Side-chain edits in an antibody Fv against ribonuclease VapC

The target was ribonuclease VapC from the TACK group: MKISLVLDASAVAKWFVEEDESEEMRRIRDLHINGMVIIYIPSLLFVELSNALRYIGGLTPTDVINAIEALKILHLKVVSDLEVLDRAIEIAFNHSITVYDAVYVALARTTGSKLITYDKELLSKFSNIAGKASQIIKELSYTL

The starting Fv, numbered sequentially along each chain, was: VH: EVQLVESGGGLVQPGGSLRLSCAASEFTFSDLWMSWVRQAPGKGLEWVSVISNKGGTSYADSVKGRFTISRDNSKNTLYLQMNSLRAEDTGVYYCARIVFYALNYWGQGTLVTVSS VL: DIQMTQSPSSLSASVGDRVTITCQASQDIGLYANWYQQKPGKAPKLLIFDAKILLTGVPSRFSASGSGTDFTFTISSLQPEDIATYYCHQFRNKTMTFGQGTRLEIK

In silico complex, binder last:
């Protein structure tokens, strides 16, 4: 049985720039490449990742474009934001978070996935499904 | 465009010291990891050292204890302090910045010659 | 440390030829192999990262593939300006290793 995951921009940025937990996030990418996990992303992620990388000092527009191409080539399962938007709106109102953040939570609930994020608000408010890569890797080692 | 300019190379006797500098322009490198790579005449590329955005360092075994990488983020400058130099340290020293877990921009290099 | 074993060490080919260079990692490095071109008297340039992703502006005749321990770099139709030494490279566990290089010449 494969475990399914949703990743947000805070998680995916670590694939491209060295930060805390970058090695753990690279292990998540390895698991995807080896067919051990299924990774879903909302179409919004491409825009949010671009913006997150833009604010990392030293990256050029060419660097960001190259990162987006690398993400496309991984063949992650892209889900239209519109498919989860009504659920995301309810989540945003019920938990007082942005609709942007709620899209990731809605996708995780809809697909039965864990959400990998480094957003403190999402980690605290959705601790039953959200975790850092280090936590998710520990869970995967128990389930194989 | 990203520019990295090395300086401080020259001729030095065995056992001597040199300090290399790498000035970054057209980008602020405080959020990025940086590296030194060297190349002996007619030989391949050899990694020397890396420094993280938070100042953590790692070194090739061939230079541990003799070389020190450092950075001054306020000046956008990377340094390599080279002590106890040996003839085998002769080569061109490049600085490079790290994105994609790769060295995506390189300086032009500065020549270090260790000879009696 | 992870060793990168590159072959051949030198290669002579004609304009228009298909050129293949291989690199083997001493342990599984996933997709985290990079390829550099160094023209005579110049600094290296990154051409390819994550085993197969061409940087913007790299000609489409360059390609690469592989995963795990075995990686391949290809020039589909050699041009005169491709005379260079080519290096594979990895960066894991805060250490880097280059292959020994492949010197490519036009005969």
């Amino acid at each position: 049985m494969k475990i399914s995951l949703v990743l947000d921009a805070s998680a995916v940025a670590k694939w491209f720039v060295e930060e805390d937990e970058s090695e753990e996030m690279r292990r998540i990418r390895d698991l995807h490449i080896n067919g051990m996990v299924i990774i879903y992303i909302p179409s919004l992620l491409f825009v949010e990742l671009s913006n997150a990388l833009r604010y990392i000092g030293g990256l050029t527009p060419t660097d960001v474009i190259n990162a987006i191409e690398a993400l496309k080539i991984l063949h992650l399962k892209v889900v239209s934001d519109l498919e989860v938007l009504d659920r995301a709106i309810e989540i945003a109102f019920n938990h007082s978070i942005t609709v942007y953040d709620a899209v990731y939570v809605a996708l995780a609930r809809t697909t039965g996935s864990k959400l990998i994020t480094y957003d403190k608000e999402l980690l605290s408010k959705f601790s039953n499904i959200a975790g850092k890569a280090s936590q998710i890797i520990k869970e995967l080692s128990y389930t194989l | 465009e990203v520019q990295l300019v090395e300086s401080g190379g020259g001729l030095v006797q065995p056992g001597g010291s040199l300090r290399l500098s790498c000035a970054a322009s057209e980008f602020t490198f405080s959020d990025l990891w940086m590296s030194w790579v060297r190349q002996a005449p007619g030989k391949g590329l050899e990694w020397v050292s890396v420094i993280s955005n938070k100042g953590g360092t790692s070194y090739a075994d061939s230079v541990k204890g003799r070389f020190t990488i450092s950075r001054d983020n306020s000046k956008n400058t990377l340094y390599l302090q080279m002590n106890s130099l040996r003839a085998e340290d002769t080569g061109v020293y490049y600085c490079a910045r790290i994105v994609f877990y790769a060295l995506n921009y390189w300086g032009q290099g500065t020549l270090v010659t260790v000879s009696s | 440390d992870i060793q990168m074993t590159q072959s051949p060490s030198s290669l002579s080919a004609s304009v228009g030829d298909r050129v293949t260079i291989t690199c083997q990692a001493s342990q599984d490095i996933g997709l985290y192999a990079n390829w550099y071109q160094q023209k005579p008297g110049k600094a290296p340039k990154l051409l390819i990262f994550d085993a197969k992703i061409l940087l913007t502006g790299v000609p489409s005749r360059f390609s690469a593939s592989g995963s795990g321990t075995d990686f391949t770099f290809t020039i589909s139709s050699l041009q005169p300006e491709d005379i260079a030494t080519y290096y594979c490279h990895q960066f894991r566990n805060k250490t880097m290793t280059f292959g020994q290089g492949t010197r490519l010449e036009i005969k």

None of these binders was made or assayed, so all structures and outcomes are predictions.

The first round changed L:Tyr32 to Arg (H: and L: mark the binder's heavy and light chains, while target residues have no prefix). The tyrosine had rested against Arg26, Arg29 and Asp30, hydrogen-bonding to Asp30 and the Arg26 backbone. Computationally, the variant bound comparably to the starting design, which was retained. The arginine formed salt bridges with Glu23 and Asp30 but lay against the like-charged Arg26, so attraction and repulsion may have cancelled.

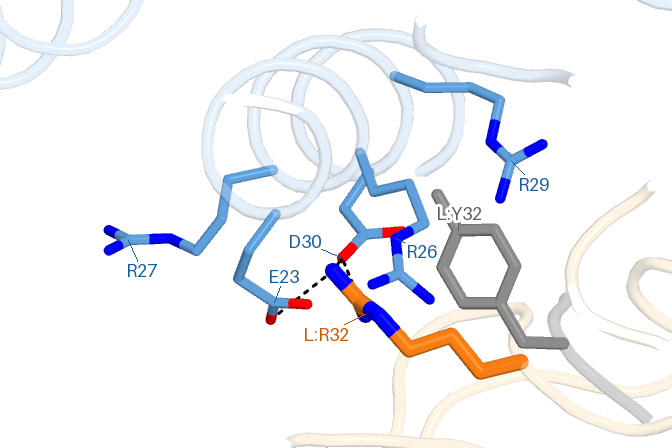
L:Tyr32 to Arg near Glu23, Arg26, Arg29 and Asp30, with the old side chain gray, the new one orange and target residues blue. Here and below, any dashes link polar atoms that lie close in one sampled model; only those that persist from model to model count as bonds in the text.

The second round combined H:Tyr101 to His with L:Leu54 to Val. The tyrosine had contacted Trp15, Glu18 and Arg26 and hydrogen-bonded to Ser22 and the Lys14 backbone, while the leucine had only grazed Asn66. The pair was predicted to leave the Fv better able to bind, and both edits were kept. The histidine hydrogen-bonded to Glu18 and Arg26, and the valine remained marginal. Elsewhere, L:Tyr32 lost its bond to Asp30, and L:Arg92 lost both its Glu23 salt bridge and its closeness to Arg26. Histidine, both donor and acceptor, plausibly suited this mixed-charge site, but neither edit was tried alone.

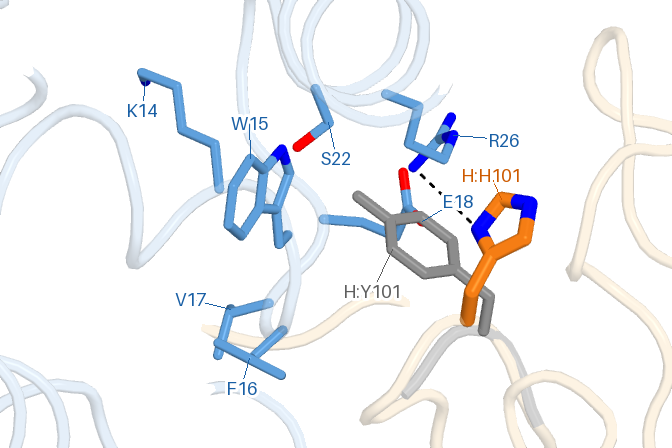
H:Tyr101 to His near Lys14, Trp15, Glu18, Ser22 and Arg26.

The third round changed L:Asp50 to Leu in CDR-L2, where the aspartate had formed a salt bridge with Arg29. In the model, the variant seemed to bind far less strongly than the best design so far, and it was dropped. No reliable bound arrangement emerged, so new contacts could not be assigned. The likely cost was leaving Arg29 without its acidic partner.

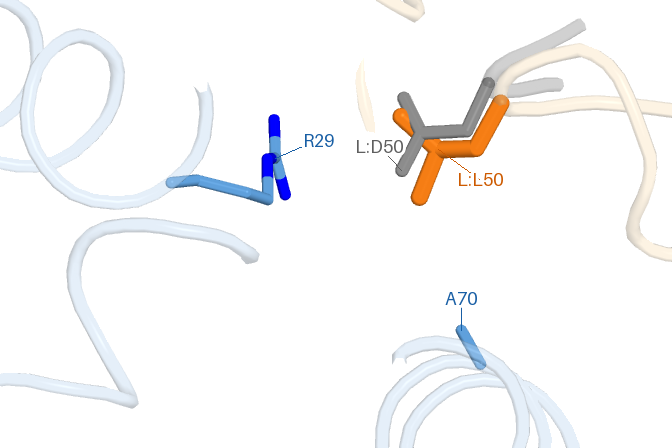
L:Asp50 to Leu, shown with Arg29 and Ala70.

The fourth round changed L:Leu31 to Ile in CDR-L1, where the leucine had leaned on Ile33. This variant of the best design so far was a stronger predicted binder and was carried forward. The isoleucine still met Ile33, L:Tyr32 regained its bond to Asp30, and Gly57 gained a backbone hydrogen bond with H:Thr28 and contact with H:Leu32. The altered branching may have seated the whole Fv better.

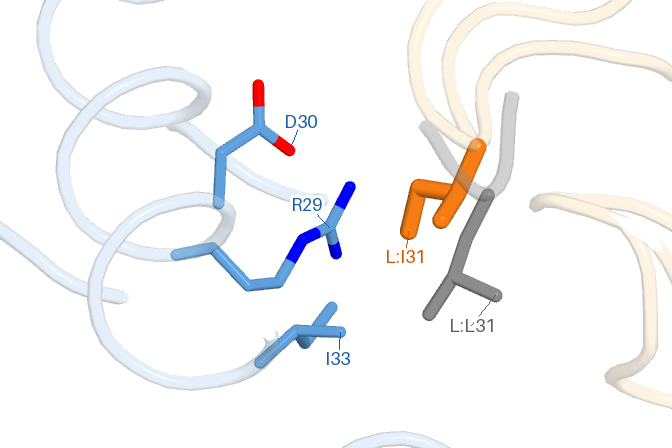
L:Leu31 to Ile near Arg29, Asp30 and Ile33.

The fifth round changed L:Leu55 to Pro in CDR-L2, where the leucine had lain against Asn66. The edit was expected to leave the Fv binding less tightly and was discarded. Proline only brushed Asn66, suggesting that leucine's shape fitted this helix better. The ring may also have constrained the loop.

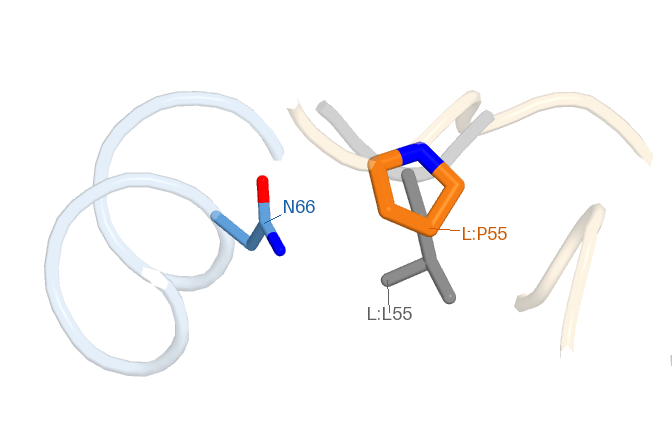
L:Leu55 to Pro beside Asn66.

The sixth round changed H:Phe100 to Asn in CDR-H3. The phenylalanine had nestled among Phe16, Asp63, Asn66 and Ala67, sharing a backbone hydrogen bond with Phe16. Computationally, the variant bound much less favorably than the best design so far and was rejected. The complex could not be modelled with confidence. A small polar amide presumably could not fill the space that the ring had occupied between the target's helices.

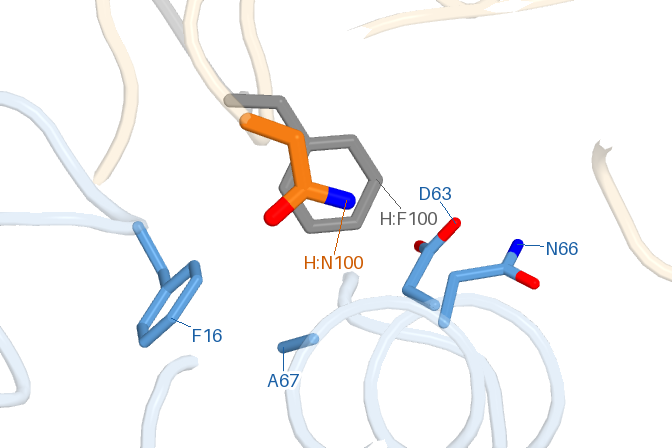
H:Phe100 to Asn, shown with Phe16, Asp63, Asn66 and Ala67.

The seventh round changed H:Asp31 to His in CDR-H1. The aspartate had touched Gly57 and hydrogen-bonded to its backbone. The edit was predicted to leave the Fv about as able to bind and was not kept. The histidine made equivalent contacts with Ile56, while H:Leu32 shifted from Gly57 to Gly58 and H:Arg97 bonded to the Gly58 backbone. One hold on this target loop had apparently replaced another.

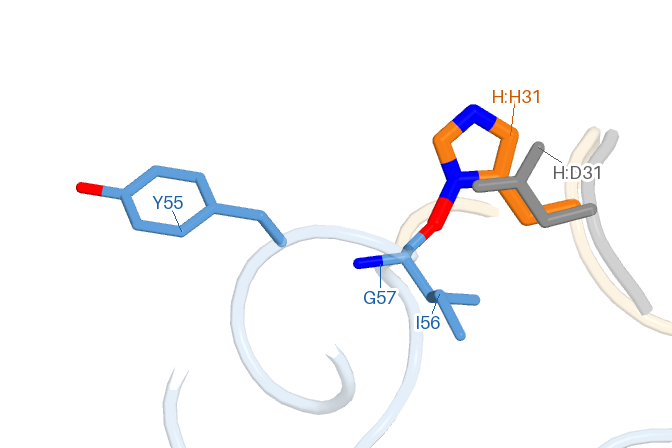
H:Asp31 to His near Tyr55, Ile56 and Gly57.

The eighth round paired H:Arg97 to Met with L:Thr56 to Ser. The arginine had formed a salt bridge with Asp63, and the threonine had hydrogen-bonded to Asn66 through both backbone and side chain. The modelled variant seemed to bind far less strongly than the best design so far, and neither edit was kept. The methionine settled against Gly58, the serine retained only the backbone bond, and H:Thr28 and H:Asp31 lost contacts with Gly57. The missing polar interactions probably mattered, though the cost could not be divided between the edits.

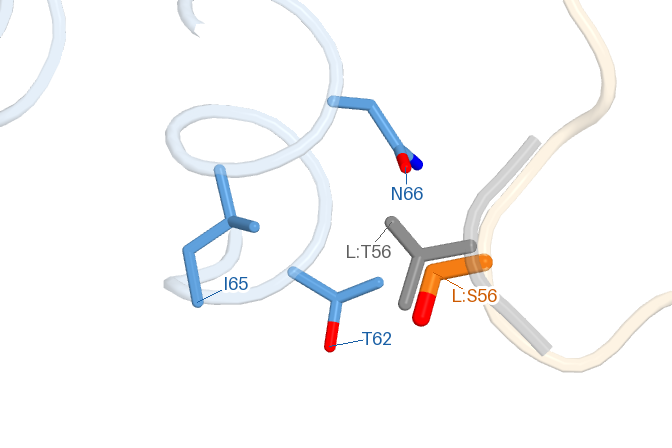
L:Thr56 to Ser near Thr62, Ile65 and Asn66.

The ninth round changed H:Arg97 to Asn, replacing the CDR-H3 partner of Asp63 on its own. This variant was a weaker predicted binder than the best design so far and was set aside. The asparagine scarcely reached Gly58, and H:Thr28 lost its backbone bond to Gly57, although H:His101 gained contacts with Trp15. Like methionine, asparagine offered Asp63 no positive charge, which pointed to the value of the salt bridge.

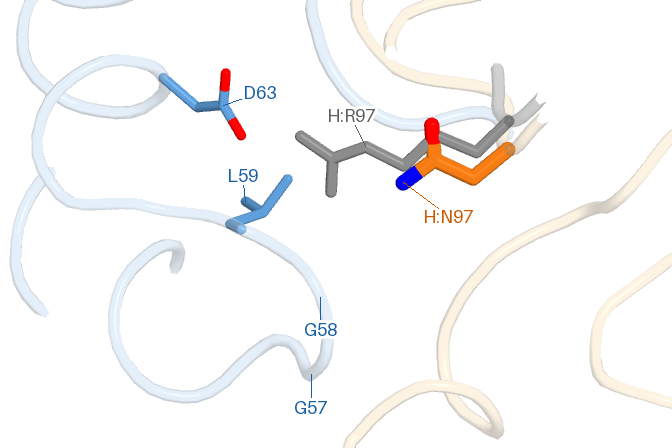
H:Arg97 to Asn near Gly57, Gly58, Leu59 and Asp63.

The tenth round changed H:Phe27 to Lys in CDR-H1, where the ring had only skimmed Gly57 and Gly58. The edit was expected to loosen binding and was dropped. The lysine found no lasting partner on the target, and the backbone bond from H:Thr28 to Gly57 gave way as other residues engaged Gly58. Direct contacts explained little, but the ring may have supported the shape of its own loop.

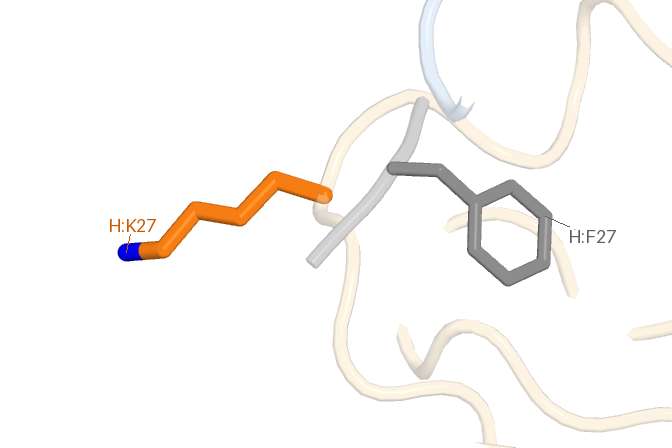
H:Phe27 to Lys, with the old binder laid onto the new pose and no target residue close enough to draw.

The eleventh round changed H:Val99 to Leu in CDR-H3, where the valine had contacted Leu59. Computationally, the variant bound more favorably than the best design so far and replaced it. The leucine kept Leu59 and also reached Val17 and Asp63. Its extra length probably filled a largely nonpolar space beside H:Phe100.

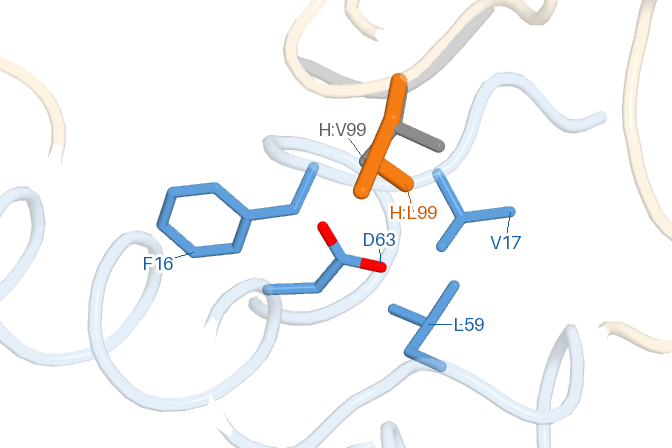
H:Val99 to Leu near Phe16, Val17, Leu59 and Asp63.

The twelfth round changed L:Asp50 to Thr, again replacing the salt-bridge partner of Arg29. The edit was predicted to leave the Fv much less able to bind and was rejected. The threonine made no persistent target contact. Despite light-chain gains at Ile73 and Asp30, H:Leu99 lost Val17 and H:Phe100 lost its backbone bond to Phe16. With neither leucine nor threonine serving here, negative charge appeared to be the requirement.

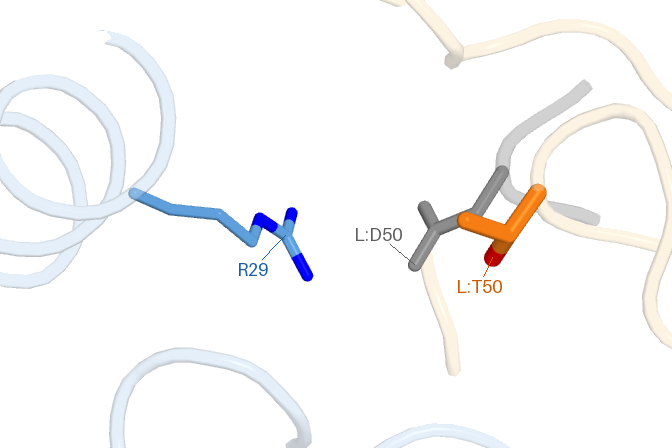
L:Asp50 to Thr beside Arg29.

The thirteenth round changed L:Tyr32 to Glu in CDR-L1. The tyrosine had been lying against Arg26 and Asp30, hydrogen-bonded to the former's backbone and the latter's side chain. In the model, the variant seemed to bind more strongly than the best design so far, and it was adopted. The glutamate formed a salt bridge with Arg26. It also sat near the like-charged Asp30, but a new bridge from L:Arg92 to Asp30 may have eased that repulsion. Complementing Arg26, which arginine here had not done, probably made the difference.

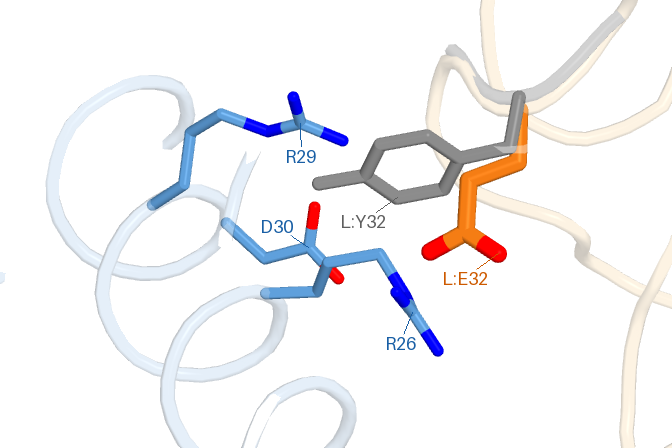
L:Tyr32 to Glu near Arg26, Arg29 and Asp30.

The fourteenth round changed L:Leu55 to Arg, where the leucine still rested on Asn66. The edit was expected to leave the Fv binding far less tightly and was discarded. The arginine only grazed Asp63 and Asn66, forming no salt bridge, and CDR-H1 lost contacts with Gly57 and Gly58. As with proline, leucine's fit was lost, perhaps now with the added cost of an unpaired charge.

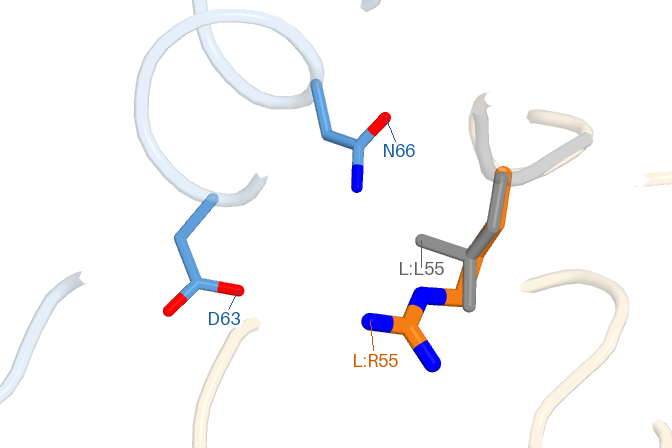
L:Leu55 to Arg near Asp63 and Asn66.

The fifteenth round changed L:Ile53 to Thr in CDR-L2, where the isoleucine had contacted Ala70 and Ile73. This variant was a stronger predicted binder than the best design so far and was kept. The threonine touched the same residues, so contacts did not explain the gain. A smaller, more polar side chain may have suited a partly exposed position.

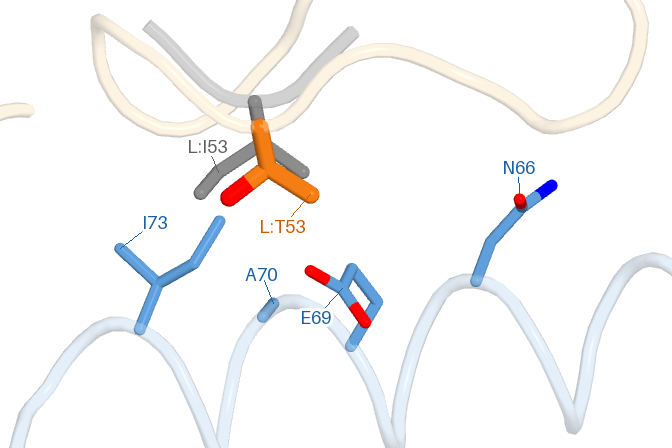
L:Ile53 to Thr near Asn66, Glu69, Ala70 and Ile73.

The sixteenth round changed L:Gly30 to Lys in CDR-L1, where the glycine had hardly met Asp30. Computationally, the variant bound comparably to the best design so far and was not adopted. The lysine lay against Asp30 without forming a salt bridge, while L:Arg92 lost its own bridge there, which suggested an even trade.

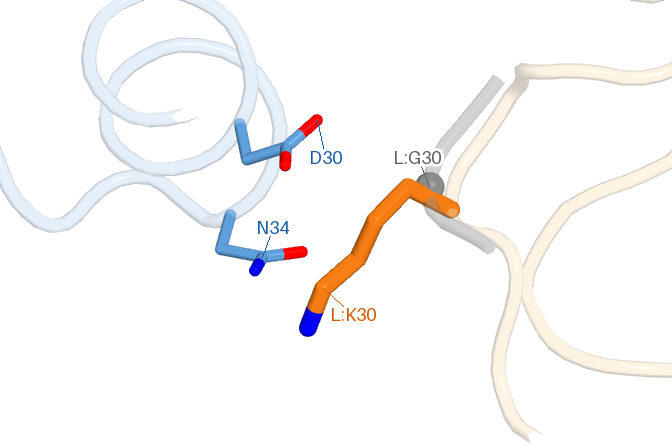
L:Gly30 to Lys near Asp30 and Asn34.

The best design overall came from the fifteenth round. It carried H:Val99 to Leu, H:Tyr101 to His, L:Leu31 to Ile, L:Tyr32 to Glu, L:Ile53 to Thr and L:Leu54 to Val. Its interface was modelled with confidence, and it was predicted to bind far better than the starting Fv.

Its sequence was: VH: EVQLVESGGGLVQPGGSLRLSCAASEFTFSDLWMSWVRQAPGKGLEWVSVISNKGGTSYADSVKGRFTISRDNSKNTLYLQMNSLRAEDTGVYYCARILFHALNYWGQGTLVTVSS VL: DIQMTQSPSSLSASVGDRVTITCQASQDIGIEANWYQQKPGKAPKLLIFDAKTVLTGVPSRFSASGSGTDFTFTISSLQPEDIATYYCHQFRNKTMTFGQGTRLEIK

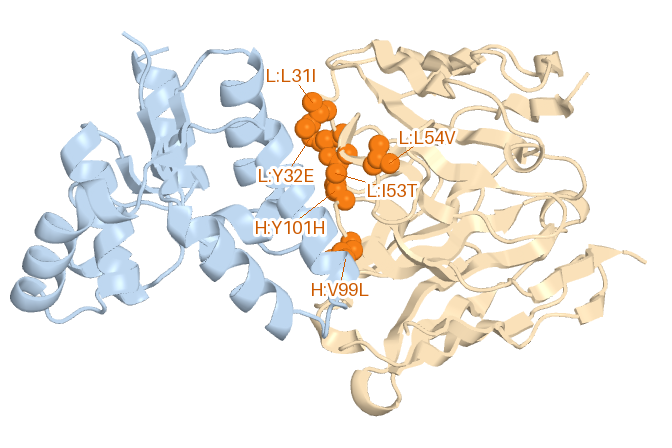
The whole final complex, with the target pale blue, the binder pale orange and the side chains that differ from the start as orange spheres.

Against this target, the predictions favored a hydrophobic center flanked by matched charges. At the center, they preferred an aromatic ring at H:100 against Phe16 and Ala67, and leucine at H:99 reaching Val17 and Leu59. Around it, they favored arginine at H:97 for Asp63, aspartate at L:50 for Arg29 and glutamate at L:32 for Arg26. Histidine at H:101 linked Glu18 and Arg26, although its contribution was never isolated. Isoleucine suited L:31 by Ile33, while threonine at L:53 and leucine at L:55 suited the helix bearing Asn66 and Ile73.

The predictions argued against neutralizing L:Asp50 or H:Arg97, making H:Phe100 small and polar, replacing L:Leu55 with proline or arginine, or replacing H:Phe27 with lysine. Extra positive charge near Asp30, whether at L:30 or L:32, brought no predicted gain.